Q: A tryptophan in a loop marks this site on a YdhG-like domain-containing protein from unclassified Chloroflexota.

The target is: MATRKAVAKKTAVKKTAAKKTTVRKSAPSASGKGASGGASIAAYFAQQPAEKRALLEKLRSLVAQGIPDAQASIKWGVPTYQRNGRNVCALASFKDNVAINFFAPPSVLVDPGKKLEGGGTTSRMLKVRSAQDIDGANIIRWLKAAAAANS

The starting minibinder, 71 residues long, is: SDEDTVFRLLMELLEAQHQGDRNGFKAIIRDSKKLIKKLEKKGDDESKKLTRKVKRILREAEKGLREVEAQ

Folding the sequences together gives this model.
């Protein structure tokens, strides 16, 4: 049955190639790789100098408390946390400090101490030079406000 | 510092891209051009590195604006 085998083989190859091509076109593997976010985040923290790493690890812990169901990934080289496909916060490491950015209108980020910086309408940033700059209650409150504003 | 200013521009770009925000892209383009001039005037090695990042942000904002306006 060489003719039937050859026809079935060609048909199977076409379907297999179309399935592979269709999967690549839809790029669900790029959007569906949950494991890559964890490894990329771990590498980001591992490469930080010790003082900054300690501050960033504390911020990471507060993010886990404030938005425990957030999805983390590296975007533009920084840990970025999303909920329901919306950005909530991102962490950054600078020469002289670290930072956390809150993706929210400033009106929902209640900040009587004037600790948050920025002039735009879509986000504010807290600069952190030392553990004294980390007010866990404020940060968790800001995380929850940003998550609610973006829901 | 200039680093945190560049980072804030990047955060604005991420939101503008997500929302298709025409006015957001316009503001980023304007602020990026202004920041590039400031950084080029300084001319030190750190400012040169930041200029490359801001030029990339500018290109992405211009691309985003073109895509929104083509709709």
């Amino acid at each position: 049955m060489a003719t039937r085998k050859a026809v079935a083989k060609k048909t199977a190859v076409k379907k297999t190639a179309a399935k592979k091509t269709t999967v690549r076109k839809s790029a669900p593997s790029a959007s569906g790789k949950g494991a890559s976010g964890g490894a990329s985040i771990a590498a980001y923290f591992a490469q930080q100098p010790a003082e900054k790493r300690a501050l960033l690890e504390k911020l990471r812990s507060l993010v886990a408390q404030g938005i425990p169901d957030a999805q983390a990934s590296i975007k533009w080289g920084v840990p970025t946390y999303q909920r329901n496909g919306r950005n909530v916060c991102a962490l950054a490491s600078f020469k002289d400090n670290v930072a956390i950015n809150f993706f929210a209108p400033p009106s929902v980020l209640v900040d009587p101490g004037k600790k948050l910086e920025g002039g735009g309408t879509t986000s504010r940033m807290l600069k952190v030079r030392s553990a004294q700059d980390i007010d866990g209650a404020n940060i968790i409150r800001w995380l929850k406000a940003a998550a609610a504003a973006n829901s | 510092s200039d680093e945190d200013t560049v980072f804030r521009l990047l955060m604005e770009l991420l939101e503008a891209q997500h929302q298709g925000d025409r006015n957001g892209f316009k503001a980023i383009i304007r602020d990026s051009k202004k920041l590039i001039k400031k950084l080029e005037k300084k001319g030190d090695d750190e400012s040169k590195k930041l200029t490359r990042k801001v030029k990339r942000i500018l290109r992405e904002a211009e691309k985003g604006l073109r895509e929104v306006e083509a709709q």

How do they meet?

A: All structures and effects on binding here are computed, with none measured. Binder helices 1 and 3 both touch that tryptophan, target W76. Helix 1 also lies across the target's strands, from F94 and K127 at one end to R86 at the other.

Q: Binder D4 forms a salt bridge with target K127, touches F94 and M125, and sits near the like-charged E117. What does D to Y at position 4 do?

A: Predicted affinity is lower. Y4 hydrogen-bonds to target E117, but the salt bridge goes and the binder shifts. The new bond probably cannot replace the charge pair.

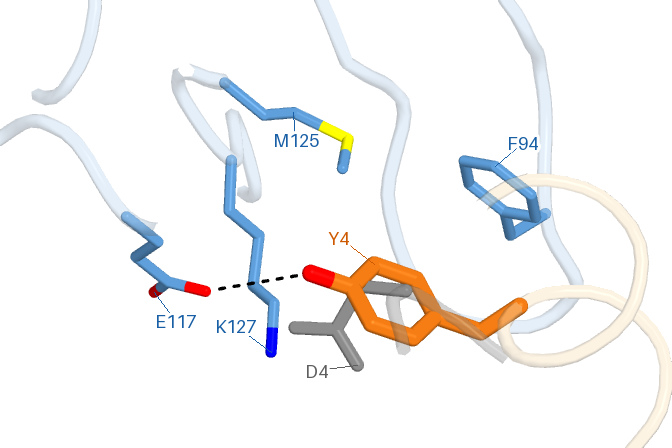
D to Y at position 4, with the old side chain gray, the new one orange, and target F94, E117, M125 and K127 blue. These views use one predicted model apiece and draw its polar contacts as dashes; the text follows the consensus of the predictions, so the two can differ.

Q: Binder M11 rests against target N101 and F103. What about M to W at position 11?

A: It is a poorer predicted binder. W11 also reaches target W76, A90, A92 and M125, but binder F7 loses target N101 and binder E3 loses some contact with target K95. The bulky ring may unsettle its neighbours.

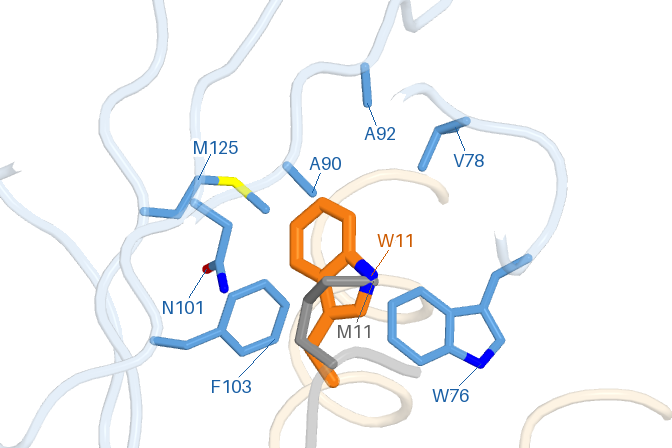
M to W at position 11, with target W76, N101 and F103.

Q: On helix 3, binder R56 leans on target W76. And R to L at position 56?

A: Predicted affinity is about the same. L56 still meets W76, suggesting that this contact needs no charge. The starting design remains the current lead.

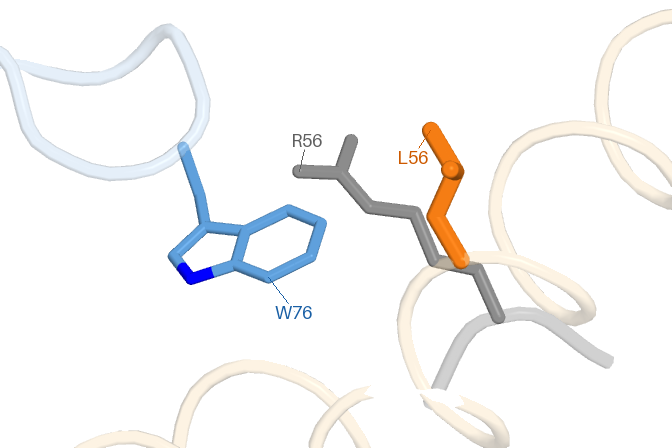
R to L at position 56, with target W76.

Q: Binder E15 forms a salt bridge with target R86 and touches F103 and T122. What follows from E to K at position 15?

A: Predicted affinity is far lower, and the complex cannot be modelled reliably. Repulsion between the lysine and target R86 is a plausible cause.

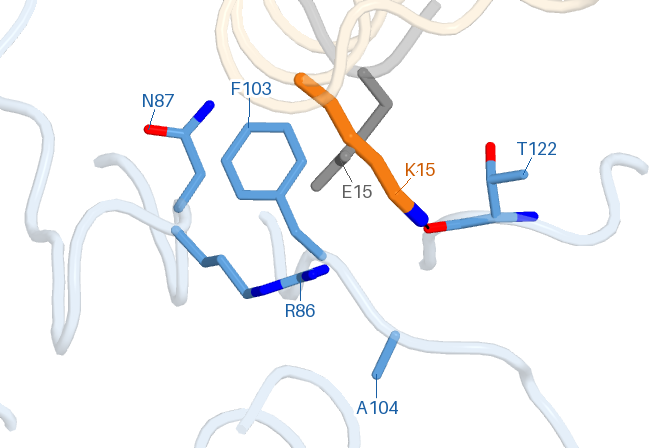
E to K at position 15, with target R86, F103 and T122.

Q: Binder L10 lies against target W76. How does L to N at position 10 fare?

A: This mutant is a poorer predicted binder. N10 makes no lasting contact, the binder shifts, and target W76 trades binder E60 for M11. A small polar amide probably covers the ring less well than leucine.

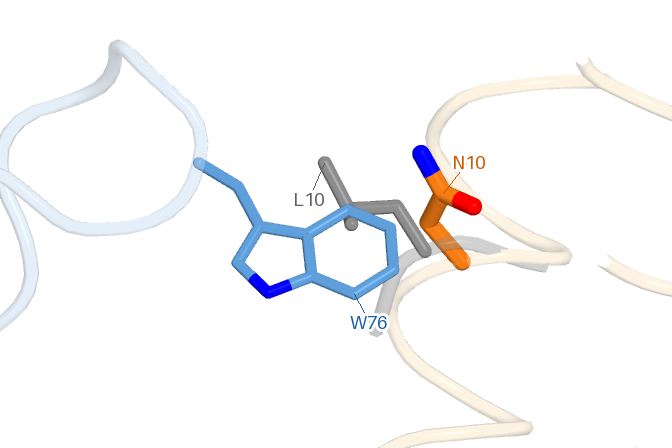
L to N at position 10, with target W76.

Q: Binder M11 and E15 share target F103, with M11 also at N101 and E15 at R86 and T122. What of M to Y at position 11 with E to Q at position 15?

A: Together they lower predicted affinity. Y11 adds target W76, V78 and A90, while Q15 hydrogen-bonds to N87 and lacks the R86 salt bridge. Ring bulk or the lost charge could be responsible; this pair cannot separate them.

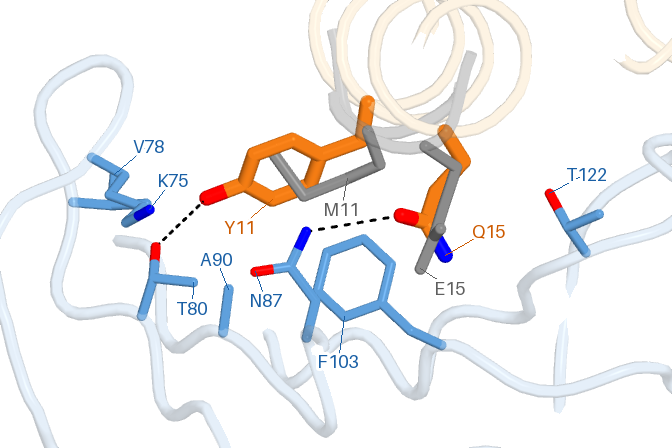
M to Y at position 11 and E to Q at position 15, with target V78, N87, A90 and F103.

Q: Binder L13 touches target W76, and binder Q19 grazes target R86. How about L to R at position 13 with Q to D at position 19?

A: Predicted affinity is lower. D19 gains a salt bridge to R86, but the binder shifts, and its R13 and E60 both lack steady contact with W76. Uncovering the tryptophan may outweigh the new bridge.

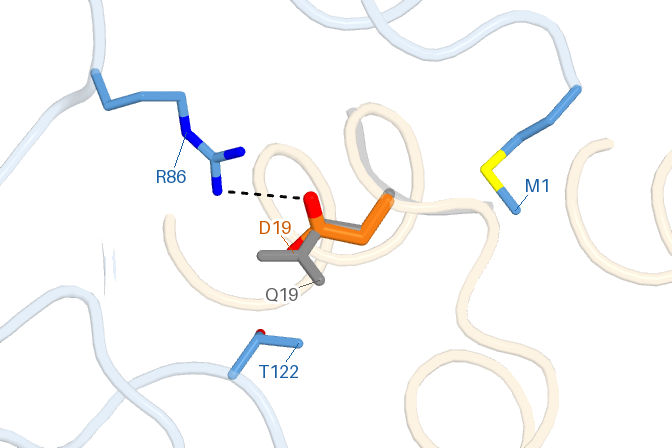
Q to D at position 19, with target R86 and T122 and the old binder overlaid on the new pose.

Q: Back at binder M11, beside target N101 and F103, what does M to L at position 11 give?

A: A far poorer predicted binder, with no dependable placement on the target. Leucine is similarly hydrophobic but branched, so this spot may need methionine's slender, flexible shape.

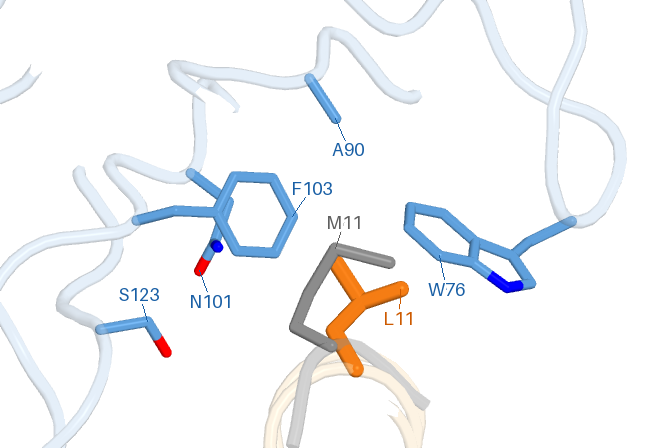
M to L at position 11, with target N101 and F103.

Q: Binder D4 pairs with target K127, beside F94 and M125. What about D to E at position 4?

A: Predicted affinity is far higher, and this becomes the current lead. E4 keeps the salt bridge and adds a hydrogen bond to target N97, though E117 remains close. The extra methylene probably lets the carboxylate reach both partners.

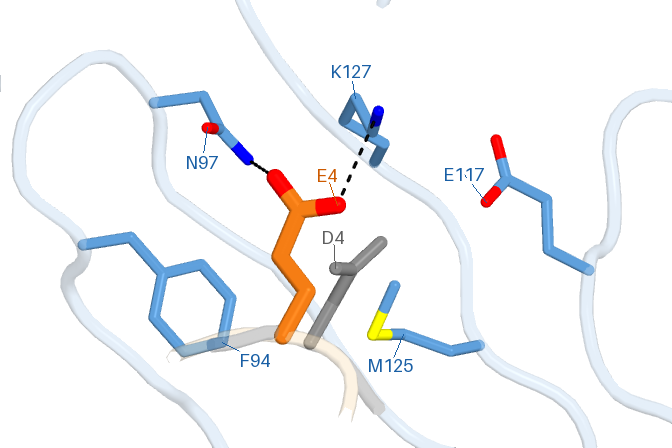
D to E at position 4, with target N97, E117 and K127.

Q: Binder E3 touches target F94 and hydrogen-bonds to the K95 backbone; binder E15 now just rests on target F103 and T122. What of E to V at position 3 with E to A at position 15?

A: The mutant is a far poorer predicted binder than the current lead. V3 keeps F94 but loses the hydrogen bond, and A15 hardly reaches its neighbours. Either loss could matter.

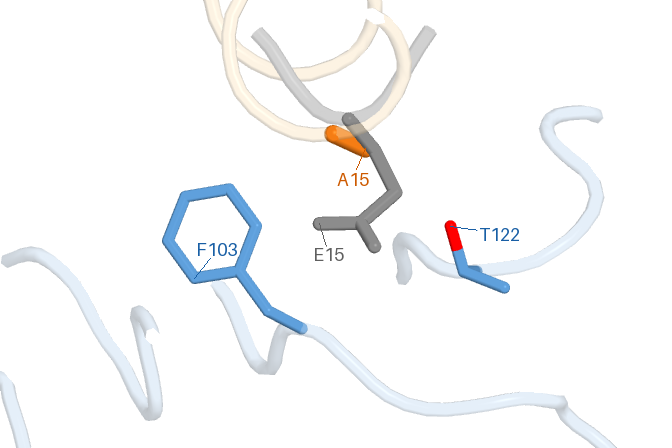
E to A at position 15, with target F103 and T122.

Q: Binder F7 sits among target V78, A92, F94, N101 and M125, and binder R56 on target W76. What happens with F to L at position 7 and R to V at position 56?

A: Predicted affinity is far lower, and no trustworthy arrangement emerges. Losing the well-surrounded phenyl ring seems the likelier cause, but valine, which suits helices poorly, may contribute.

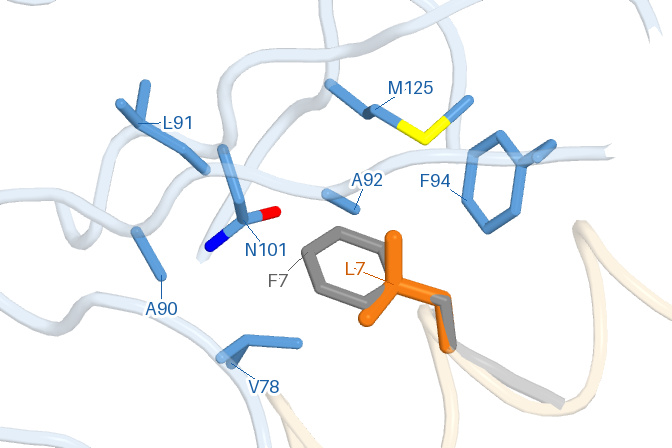
F to L at position 7, overlaid on the earlier pose, with target V78, A92, F94 and M125.

Q: Binder R8 only brushes target E117, G118 and M125, while binder H18 touches target R86. And R to M at position 8 with H to D at position 18?

A: This is a better predicted binder, and both edits join the current lead. M8 settles against M125, while D18 forms a salt bridge with R86 and hydrogen-bonds to the target's N87 backbone. Binder E12 also engages target G120, T122 and S123. Both the hydrophobic contact and the charge pair plausibly help.

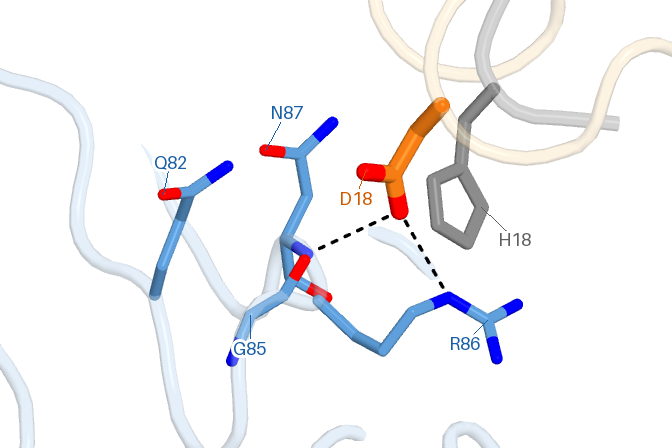
H to D at position 18, with target R86 and N87.

Q: With binder F7 on the target strands around A92, and binder D18 paired with target R86, what about F to I at position 7 and D to N at position 18?

A: Predicted affinity is lower. The binder shifts, and I7 retains only target F94. N18 hydrogen-bonds to target R86, N87 and N150 but has no salt bridge. Reduced packing and lost charge may both count.

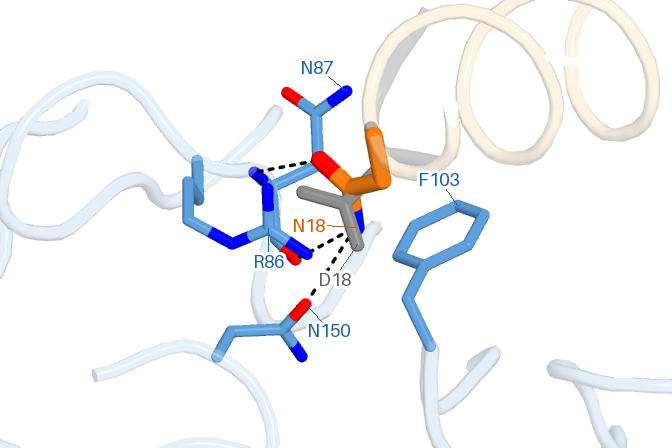
D to N at position 18, with target R86, N87 and N150 and the old binder overlaid on the new pose.

Q: Binder E12 touches target G120 and hydrogen-bonds to T122 and S123. What does E to Y at position 12 change?

A: Predicted affinity hardly moves, so E12 stays. Y12 bonds to the backbone of target G119 and G120, while binder D18 loses target N87. Gains and losses may cancel.

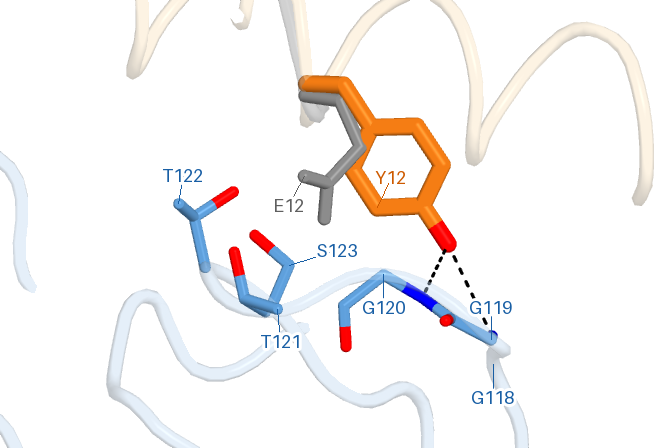
E to Y at position 12, with target G119, G120, T122 and S123.

Q: Binder F7 still contacts target V78, A92, F94, N101 and M125. How does F to W at position 7 fare?

A: It is a far poorer predicted binder. W7 exchanges target N101 and M125 for A90 and L91, and binder E12 loses contacts along target G120 to S123. The larger ring apparently cannot sit where phenylalanine does.

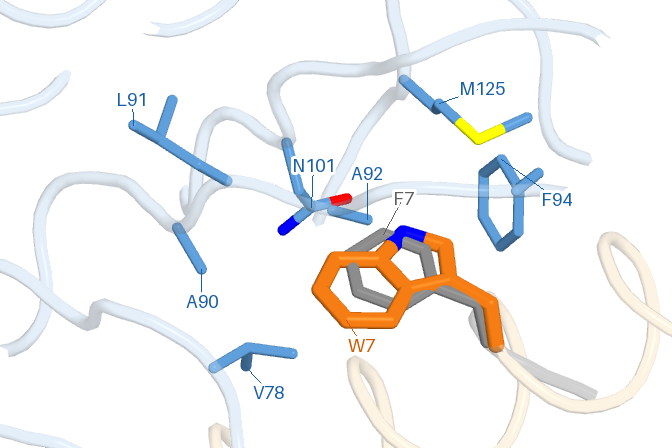
F to W at position 7, with target A90, L91, N101 and M125.

Q: Where binder R56 meets target W76, what about R to Y at position 56?

A: Predicted affinity is lower. Y56 still touches W76, but the binder shifts, and its L14 and D18 lose hydrogen bonds to target N87. Accommodating a rigid ring may pull helix 1 out of place.

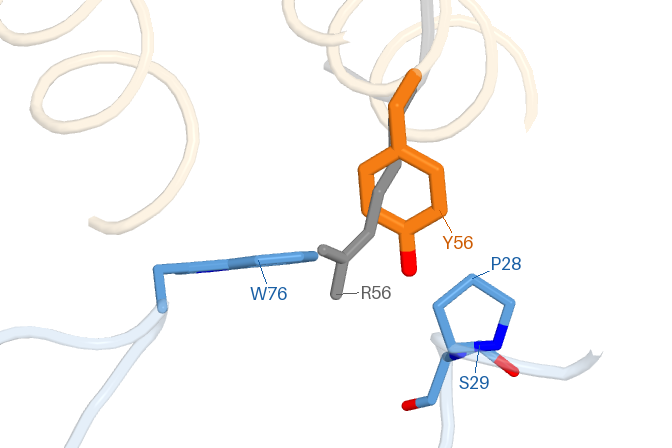
R to Y at position 56, with target P28, S29 and W76.

Q: Binder M8 rests on target M125. And M to F at position 8?

A: That makes a poorer predicted binder. F8 adds target G118, but binder E4 loses target N97 and M125, and binder F7 loses target V78. The stiffer side chain probably displaces these neighbours.

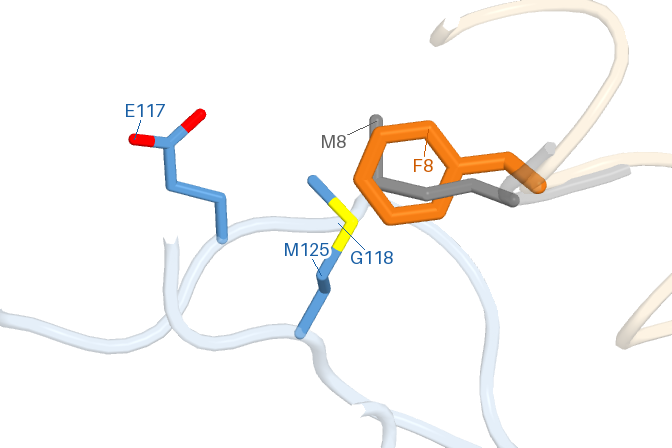
M to F at position 8, with target E117, G118 and M125.

Q: Binder E15 now hydrogen-bonds to target N87 and touches F103 and T122. What does E to Q at position 15 do alone?

A: Predicted affinity is higher, making this the current lead. Q15 keeps those contacts and adds a hydrogen bond to target N150, while binder E12 gains bonds to the target backbone at T121 and T122. An amide both donates and accepts hydrogen bonds, which may suit this spot now that binder D18 pairs with target R86.

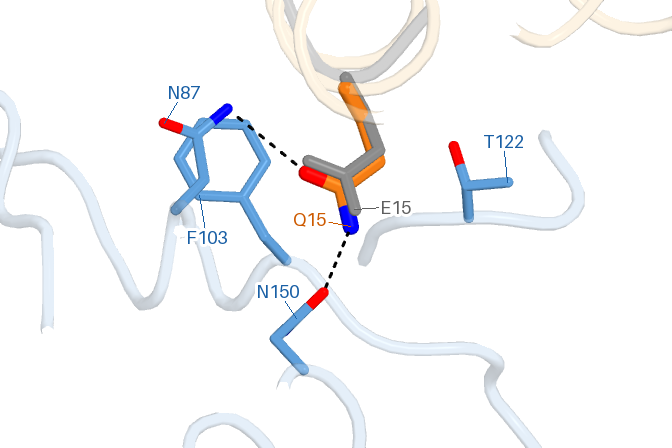
E to Q at position 15, with target N87, F103, T122 and N150.

Q: Binder R56 still lies on target W76. What of R to K at position 56?

A: Predicted affinity is essentially unchanged, and R56 stays. K56 also touches W76, probably offering a similar flexible hydrocarbon stretch.

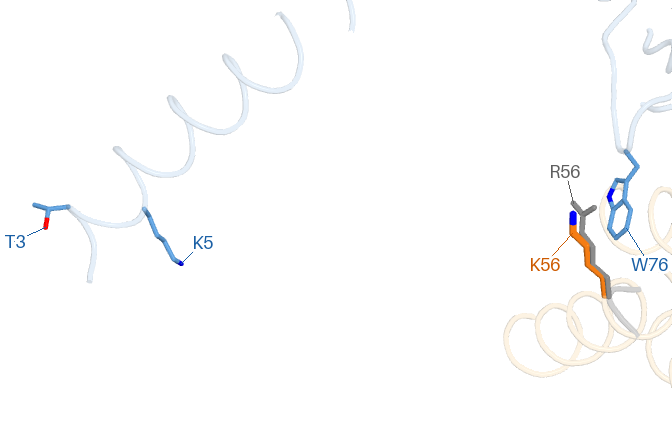
R to K at position 56, with target T3, K5 and W76.

Q: Which design ranks highest overall?

A: The one carrying D to E at position 4, R to M at position 8, E to Q at position 15 and H to D at position 18. It is a far better predicted binder than the start, with a confidently modelled interface.

Its sequence is: SDEETVFMLLMELLQAQDQGDRNGFKAIIRDSKKLIKKLEKKGDDESKKLTRKVKRILREAEKGLREVEAQ

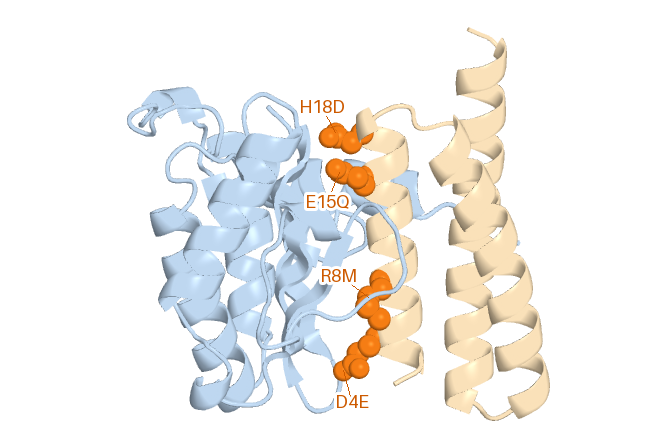
The whole final complex, with the target pale blue, the binder pale orange and side chains that differ from the start as orange spheres.

Q: What does this target want from a binder?

A: The predictions favor a helix with a hydrophobic middle and an acid toward each end: binder E4 reaching target K127 and N97, and binder D18 facing target R86. Between them, they favor F7 and a flexible M11 against the target's strands, M8 on target M125, and a neutral Q15 bonding to target N87 and N150. The gains from binder M8 and D18 are not separated.

Target W76 appears to want hydrocarbon cover from binder L10 and helix 3, where position 56 accepts arginine, lysine or leucine. Binder position 12 accepts glutamate or tyrosine, both hydrogen-bonding to a target loop.

The predictions disfavor lysine at binder position 15, asparagine at 10, leucine at 11, resizing F7, and aromatic rings at 4, 8, 11 or 56, even where a ring touches more of the target.